The target is a DUF4363 domain-containing protein from Clostridium.

Target sequence: MKNILTSLGLFLALISFMFYSHIKLNKACIEIIDISENLEELISNEDWEGGYTKAIELIDSVTQSSTPLSLYINHTEFDNISSEAIKLTQYIETTDEEDSLASIHLIKFSAETMLKLQEIRLKNIF

Starting nanobody, numbered sequentially along the chain: DVQLQESGGGLVQAGGSLRLSCAASGSLGELQTVGWWRQAPGKEREFVARIKGGGLMYLADSVKGRFTISIDSAENTLALQMNRLKPEDTAVYYCFALDQLVYWGQGTQVTVSS

Modelled complex:
Amino acid sequence: MKNILTSLGLFLALISFMFYSHIKLNKACIEIIDISENLEELISNEDWEGGYTKAIELIDSVTQSSTPLSLYINHTEFDNISSEAIKLTQYIETTDEEDSLASIHLIKFSAETMLKLQEIRLKNIF
Amino acid sequence: DVQLQESGGGLVQAGGSLRLSCAASGSLGELQTVGWWRQAPGKEREFVARIKGGGLMYLADSVKGRFTISIDSAENTLALQMNRLKPEDTAVYYCFALDQLVYWGQGTQVTVSS
């Protein structure tokens, strides 16, 4: 009896953690996509100061999403996004529109891919 | 982790000067970028100035010619010299560092009266 209640408690805790982690990851991906779209507009209009500001905001968003609770999914993709965003700040500083837009599109694609994989994984569990 | 502590903020009349300092827990010279941002009441945080590794400096257009950014390697502090201050410069000034992550200080208030 006590072992069954203990096992049920652990199961419910795991489900709650999984649900929490899924929600947090989806929000992080959507935020990265939104910032990337804003960045694309800023760079296309040659607003390099605004673009730099948004690129730092992007890195800050990834920084805050890299807590231990964010390890539910592929940590490597967050690292790749952070690395590309750091490169993006350098392209912005040299007013390199072509490399900036390429970087922004790669970041957006990576976040969209993470979001899509989360939807597929949830379907496979249920 | 990089911990940042700002100092030197205060109240000053328009046309006056202030010098902000930022102390870091790690070597400032080893960071990719260090700098200053500010946030005026009811507005988004905006870039002010930064120094990259190698000593290359960037300043926002709104502060070029009035603000100077420097690193004191001996004291491991980042400084922002603000001259010819305007009421528009009133904000909370944040020290920031960029490495693999973004690190922020707690902020120091700068108020420029008319």

All structures and binding changes here are computed, and none has been checked by measurement.

## Variant 1

Binder L101 rests against target T63, and V102 against target I56 and I59. What follows from swapping L to E at position 101 and V to A at position 102, both in CDR3?

Prediction: It ranks about level with the starting design, which remains the incumbent. E101 still meets T63, while A102 only grazes target I59, D60 and T63. Binder F96 now reaches I56, perhaps compensating.

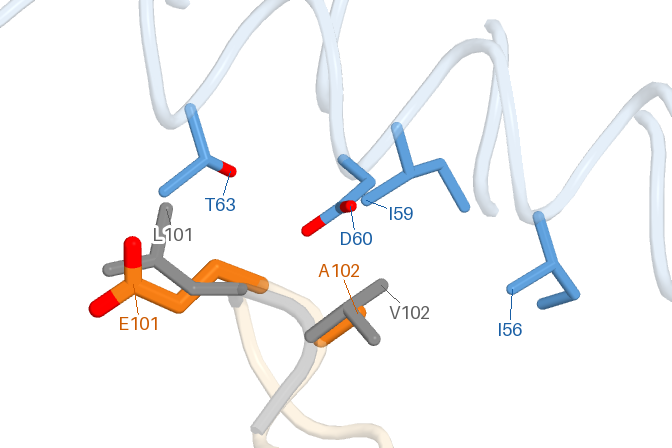
Swaps at 101 and 102 near target I56, I59, D60 and T63, with old side chains gray, new ones orange and target residues blue. Only one of the repeated predictions is pictured each time, with dashes for its possible hydrogen bonds; the discussion ignores those that don't recur across predictions.

## Variant 2

In CDR2, binder R50 hydrogen-bonds to target Y52 and forms a salt bridge with target E93, which Y58 also touches. In CDR3, L98 and V102 meet target I59. What about R to I at position 50, Y to K at 58, L to W at 98 and V to W at 102?

Prediction: It is predicted to bind far worse, with no reliable pose. Lost charge pairing and crowding by tryptophan are both plausible causes.

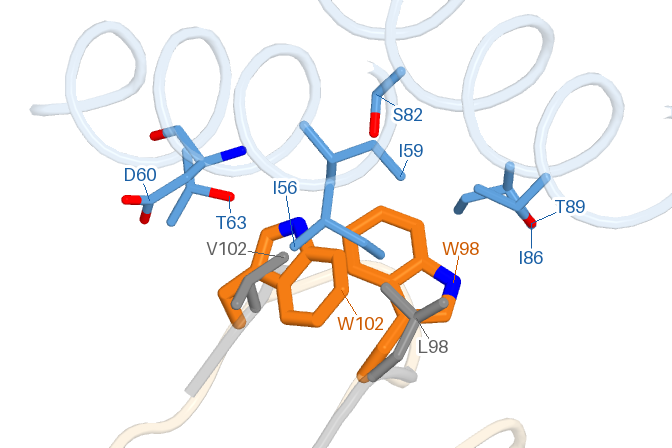
Tryptophans at 98 and 102, overlaid on the earlier pose near target I56, I59 and I86.

## Variant 3

Binder Q100 brushes target S82 and I86, while V102 covers target I56 and I59. How do Q to Y at position 100 and V to H at 102 fare?

Prediction: The pair is expected to hurt, and its placement is uncertain. A polar histidine ring may suit the isoleucines poorly.

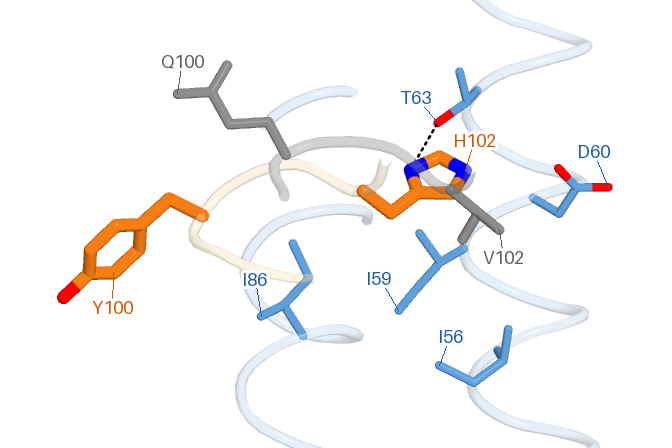
Swaps to Y100 and H102 near target I56, I59 and I86.

## Variant 4

Binder L101 meets target T63, beside V102 on the target isoleucines. What comes of L to I at position 101 and V to R at 102?

Prediction: It ranks far lower and has no convincing pose. The swap at 101 is conservative, so suspicion falls on placing a charge against nonpolar side chains.

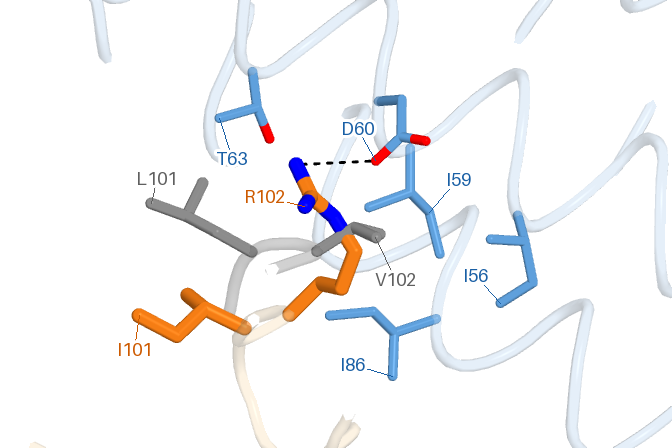
Swaps to I101 and R102 near target I56, I59 and T63.

## Variant 5

Binder Y58 leans on target E93, and V102 on target I56 and I59. What happens with Y to D at position 58 and V to P at 102?

Prediction: Binding is predicted to be much weaker, and no dependable pose emerges. Aspartate may repel E93, and proline may distort CDR3.

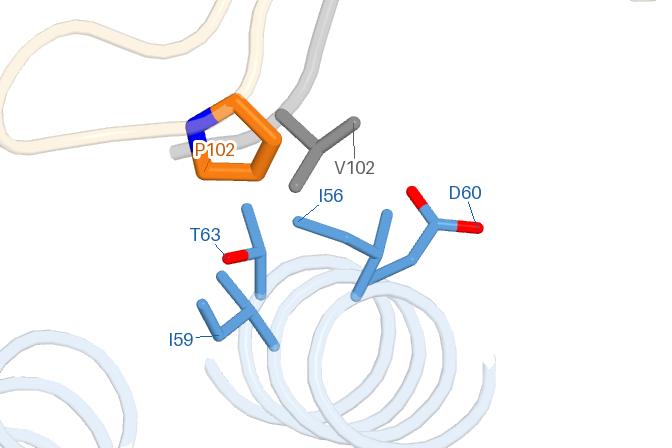
The V to P swap at 102 near target I56, I59, D60 and T63.

## Variant 6

Binder Y58 and V102 still hold those contacts. What about Y to W at position 58 and V to L at 102?

Prediction: This variant is predicted to bind better and becomes the incumbent. W58 lies against target E93, and L102 against target I59 and D60. Binder L98 gains target I86, while binder K52 keeps its salt bridge to E93 but loses close packing. Either larger side chain may fill the interface more fully.

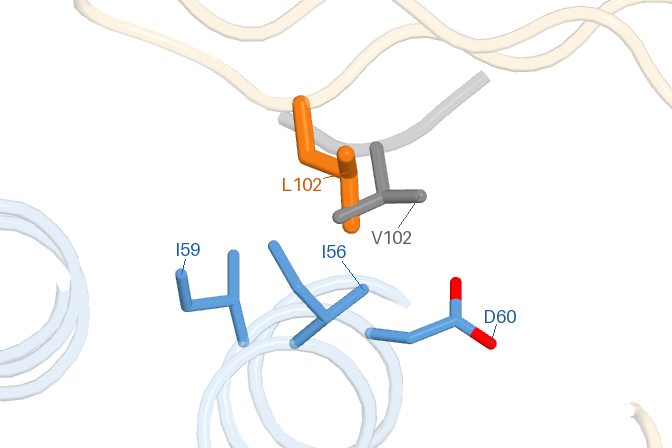
The V to L swap at 102 near target I56, I59 and D60.

## Variant 7

Binder T33, in CDR1, skims target Y52 and E93. R50 lies against that tyrosine and pairs with E93. How do T to F at position 33 and R to M at 50 compare?

Prediction: They are computed to be highly unfavorable, leaving the pose unresolved. Methionine cannot form the salt bridge, and phenylalanine may crowd its neighbors.

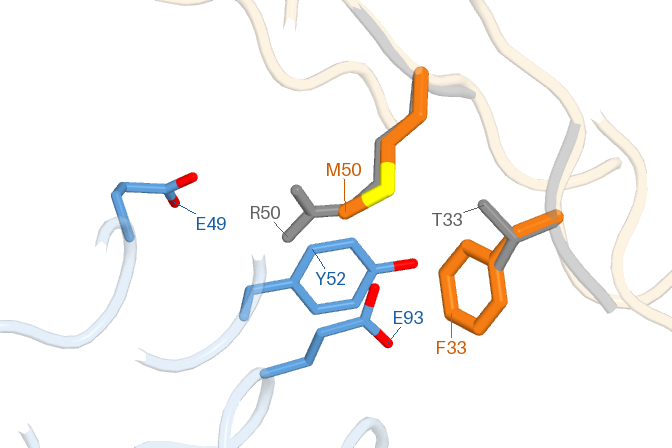
Swaps to F33 and M50, overlaid on the earlier pose near target E49, Y52 and E93.

## Variant 8

Binder R50 pairs with target E93, D99 and Q100 graze target I86, and L102 meets target I59 and D60. What follows from R to M at position 50, D to L at 99, Q to L at 100 and L to F at 102?

Prediction: It ranks far below the incumbent, without a trustworthy pose. Extra hydrophobic bulk in CDR3 seems no substitute for the arginine, and may itself interfere.

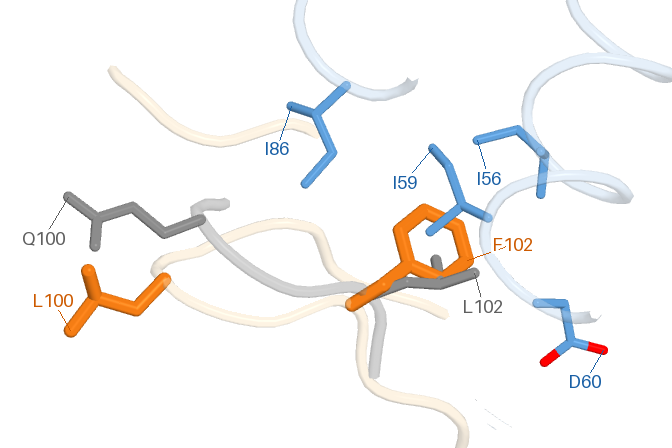
Swaps to L100 and F102, overlaid on the earlier pose near target I59, D60 and I86.

## Variant 9

Binder R50 contacts target Y52 and E93, and L98 sits against target I86 and T89. What about R to K at position 50 and L to F at 98?

Prediction: The pair is expected to hurt badly, and no firm pose is found. Keeping the charge is not enough here. Lysine lacks arginine's flat, hydrogen-bonding tip, or the ring at 98 may not fit.

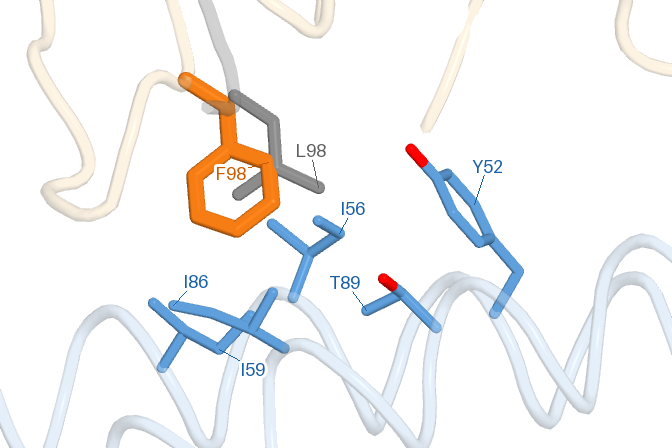
The L to F swap at 98 near target Y52, I86 and T89.

## Variant 10

Binder R50 pairs with target E93, and L102 touches target I59 and D60. What comes of R to T at position 50 and L to Y at 102?

Prediction: It is predicted to bind more weakly, and the pose shifts. T50 only brushes target I56. Y102 meets target I59, D60 and T63, hydrogen-bonding to D60. Binder Q32, W37 and R45 find new partners, but binder W37, W58 and W104 lose target T53, E93 and I56, respectively. The gains apparently fail to offset these losses and the missing salt bridge.

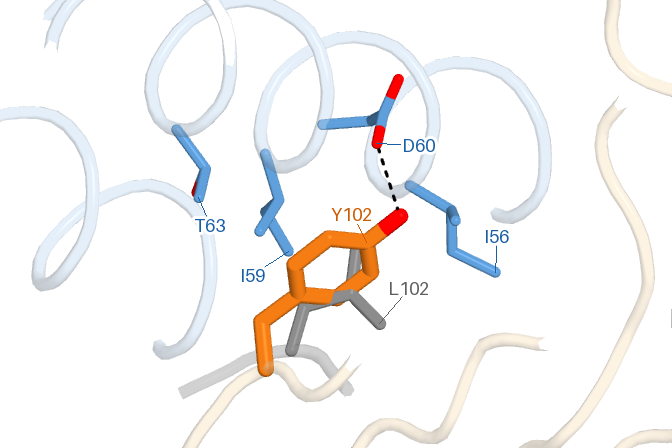
The L to Y swap at 102 near target I59, D60 and T63.

## Variant 11

Binder K52, in CDR2, forms a salt bridge with target E93, and L98 meets target I86 and T89. How do K to N at position 52 and L to W at 98 fare?

Prediction: Much worse binding is predicted, with no settled pose. Tryptophan may be too large for this site, though asparagine also gives up the salt bridge.

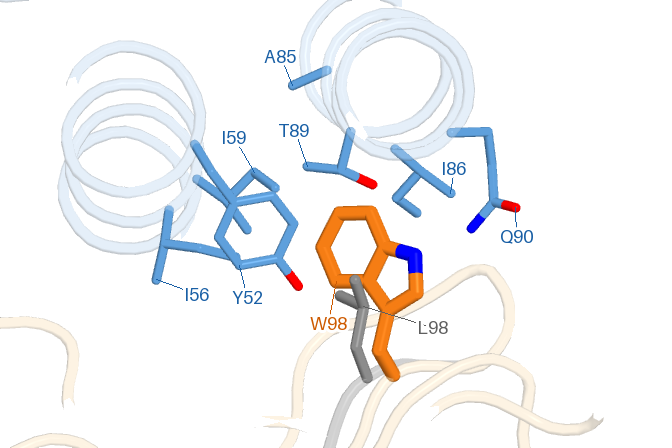
The L to W swap at 98 near target Y52, I86 and T89.

## Variant 12

Binder K52 pairs with target E93, and L102 rests on target I59 and D60. What happens with K to Y at position 52 and L to I at 102?

Prediction: Little change is expected, and the incumbent stays. Binder Y52 lies against E93, and I102 covers target I56 and I59. Binder Q32 and W58 gain hydrogen bonds to target T89 and E93, and F47 reaches target E49, while L98 loses target I86. The lysine's charge therefore seems replaceable.

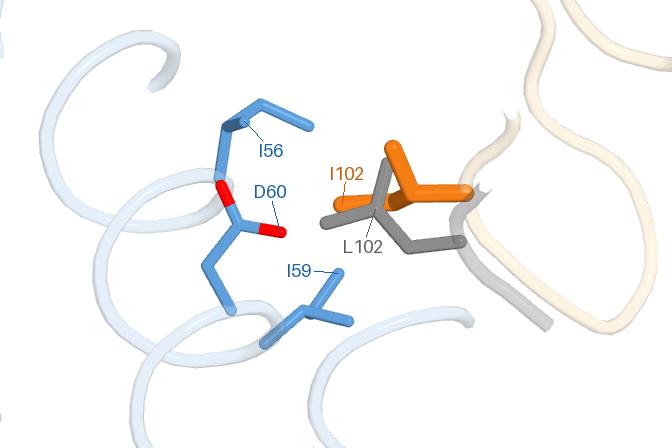
The L to I swap at 102 near target I56, I59 and D60.

## Variant 13

Binder Q100 and L101 make only glancing contact with target I86. What about Q to D at position 100 and L to G at 101?

Prediction: The swaps are expected to help, and both enter the incumbent. The new residues still only graze I86, so the contacts do not explain the gain. Glycine might let the loop turn more easily.

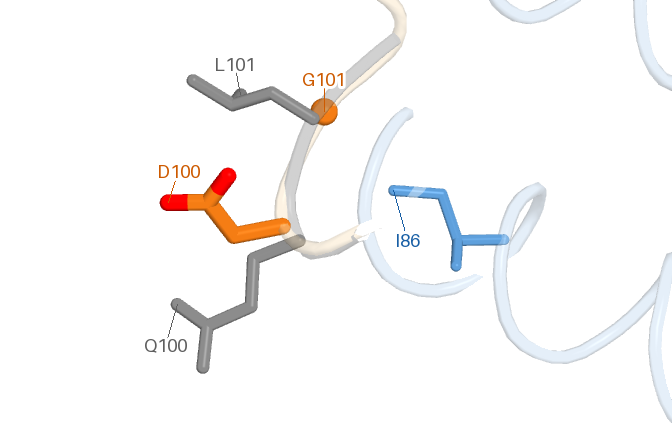
Swaps to D100 and G101 near target I86.

## Variant 14

Binder E30 (CDR1) and M57 (CDR2) have no steady target contact, W58 touches target E93, and D99 skims target I86. What follows from E to R at position 30, M to R at 57, W to G at 58 and D to G at 99?

Prediction: It ranks lower. Neither arginine engages the target steadily, G99 still skims I86, and binder Q32 gains a hydrogen bond to target T89. G58 loses E93, the likeliest cost.

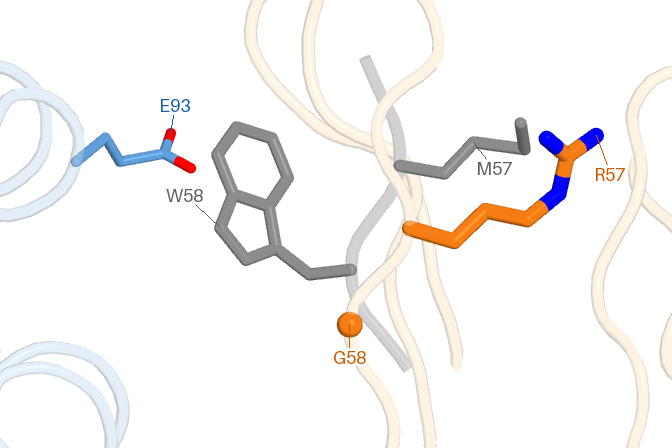
Swaps to R57 and G58 near target E93.

## Variant 15

Binder Q32, in CDR1, meets target Q90. K52 and W58 contact target E93, and L102 now spans target I56, I59 and D60. How do Q to S at position 32, K to Y at 52, W to K at 58 and L to Q at 102 compare?

Prediction: The set is computed to be strongly unfavorable, with no credible pose. Tyrosine at 52 was tolerated earlier, which points toward the other swaps, perhaps the polar glutamine facing the isoleucines.

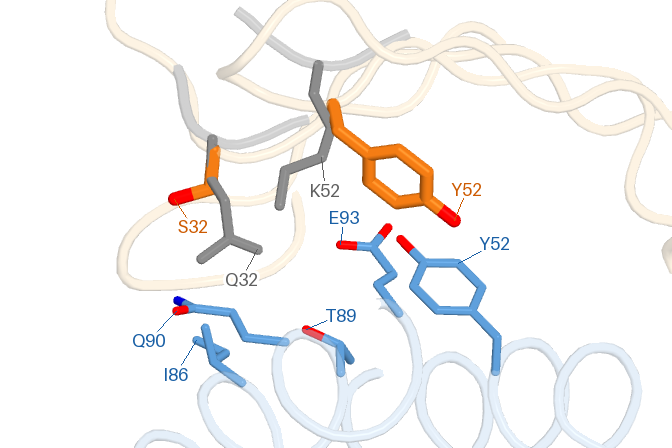
Swaps to S32 and Y52 in the binder, overlaid on the earlier pose near target Q90 and E93.

## Variant 16

Binder T33 brushes target Y52 and E93, and L102 covers target I56, I59 and D60. What comes of T to L at position 33 and L to Q at 102?

Prediction: It is predicted to bind far more weakly, and cannot be placed reliably. Glutamine again may be too polar, although added bulk at 33 could contribute.

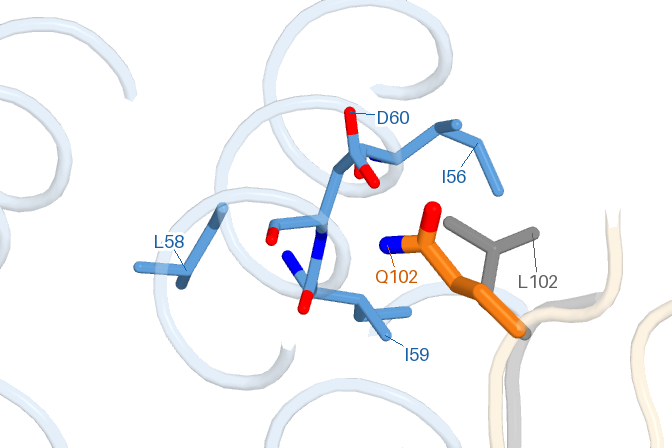
The L to Q swap at 102, overlaid on the earlier pose near target I56, I59 and D60.

## Variant 17

Binder W58 touches target E93, L98 meets target I86 and T89, G101 grazes I86, and L102 covers target I56, I59 and D60. What about W to T at position 58, L to A at 98, G to V at 101 and L to N at 102?

Prediction: It ranks far lower, with the pose undetermined. Stripping nonpolar surface from 58, 98 and 102 together probably leaves too little packing.

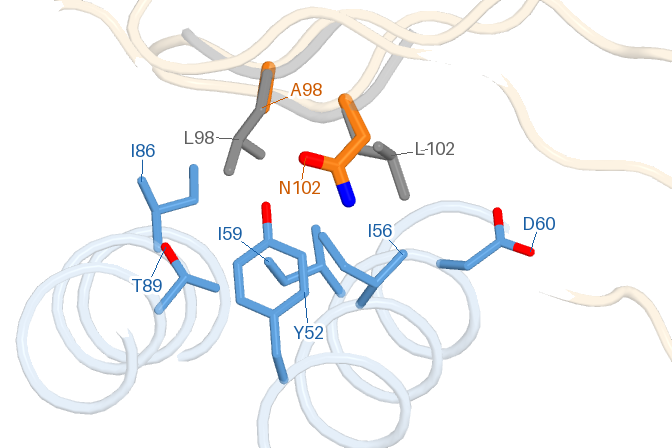
Swaps to A98 and N102, overlaid on the earlier pose near target I56, I59, I86 and T89.

## Variant 18

Binder L28, in CDR1, has no steady target contact. Q32 meets target Q90, K52 forms a salt bridge with target E93, and W58 leans on E93. What happens with L to I at position 28, Q to I at 32, K to Y at 52 and W to R at 58?

Prediction: It is predicted to bind more tightly and becomes the incumbent. I28 still makes no steady contact, I32 rests on Q90, and binder Y52 covers Q90 and E93. R58 forms salt bridges with target E49 and E93 and hydrogen-bonds to the E93 backbone. Moving the positive charge from 52 to 58 may serve these glutamates better, though no swap is isolated.

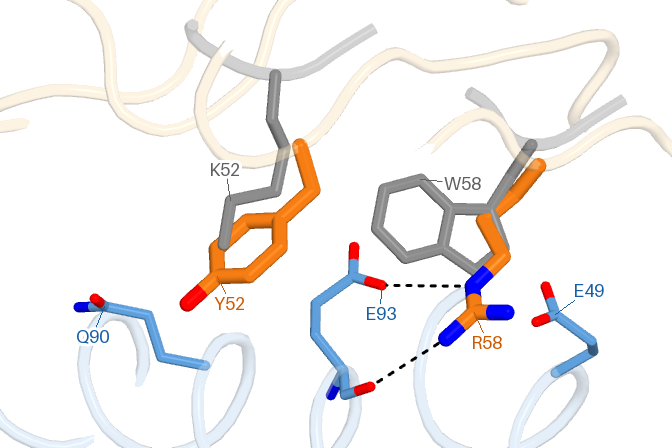
Swaps to Y52 and R58 in the binder near target E49, Q90 and E93.

## What the predictions favor

The best design overall is variant 18, which also carries L102 from variant 6 and D100 and G101 from variant 13. It ranks far above the start, with a confidently modelled interface.

Final sequence: DVQLQESGGGLVQAGGSLRLSCAASGSIGELITVGWWRQAPGKEREFVARIYGGGLMRLADSVKGRFTISIDSAENTLALQMNRLKPEDTAVYYCFALDDGLYWGQGTQVTVSS

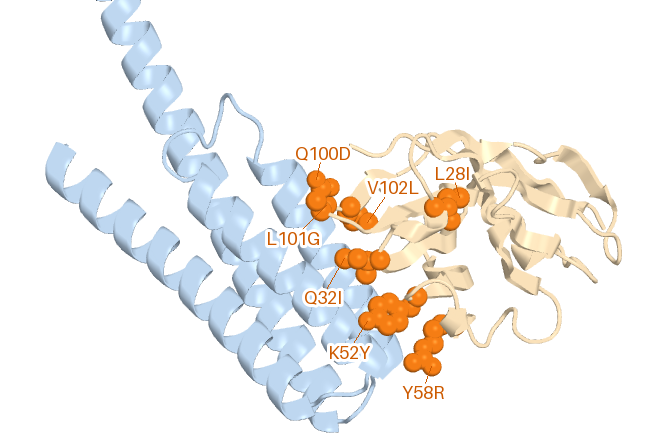
The final complex, with the target pale blue, the binder pale orange and side chains that differ from the start as orange spheres.

On this helical surface, the predictions favor arginines at binder positions 50 and 58, facing target E49 and E93. R50 also lies against target Y52, and every variant replacing it ranks lower, even with lysine. Binder Y52 and I32 supply packing around target Q90.

Target I56 and I59 favor an aliphatic side chain at binder position 102, with leucine retained and isoleucine apparently tolerated. Framework W37 covers target T53 and I56, while W104 meets I56 and hydrogen-bonds to target D60. Binder 98, against target T89, fares best as leucine, and 101 needs no large side chain.

Because swaps always came in groups, the warnings are inferences. The predictions favor avoiding aromatic, polar, charged or proline residues at binder 102, rings or alanine at 98, extra bulk at 33, and acidic or small residues at 58.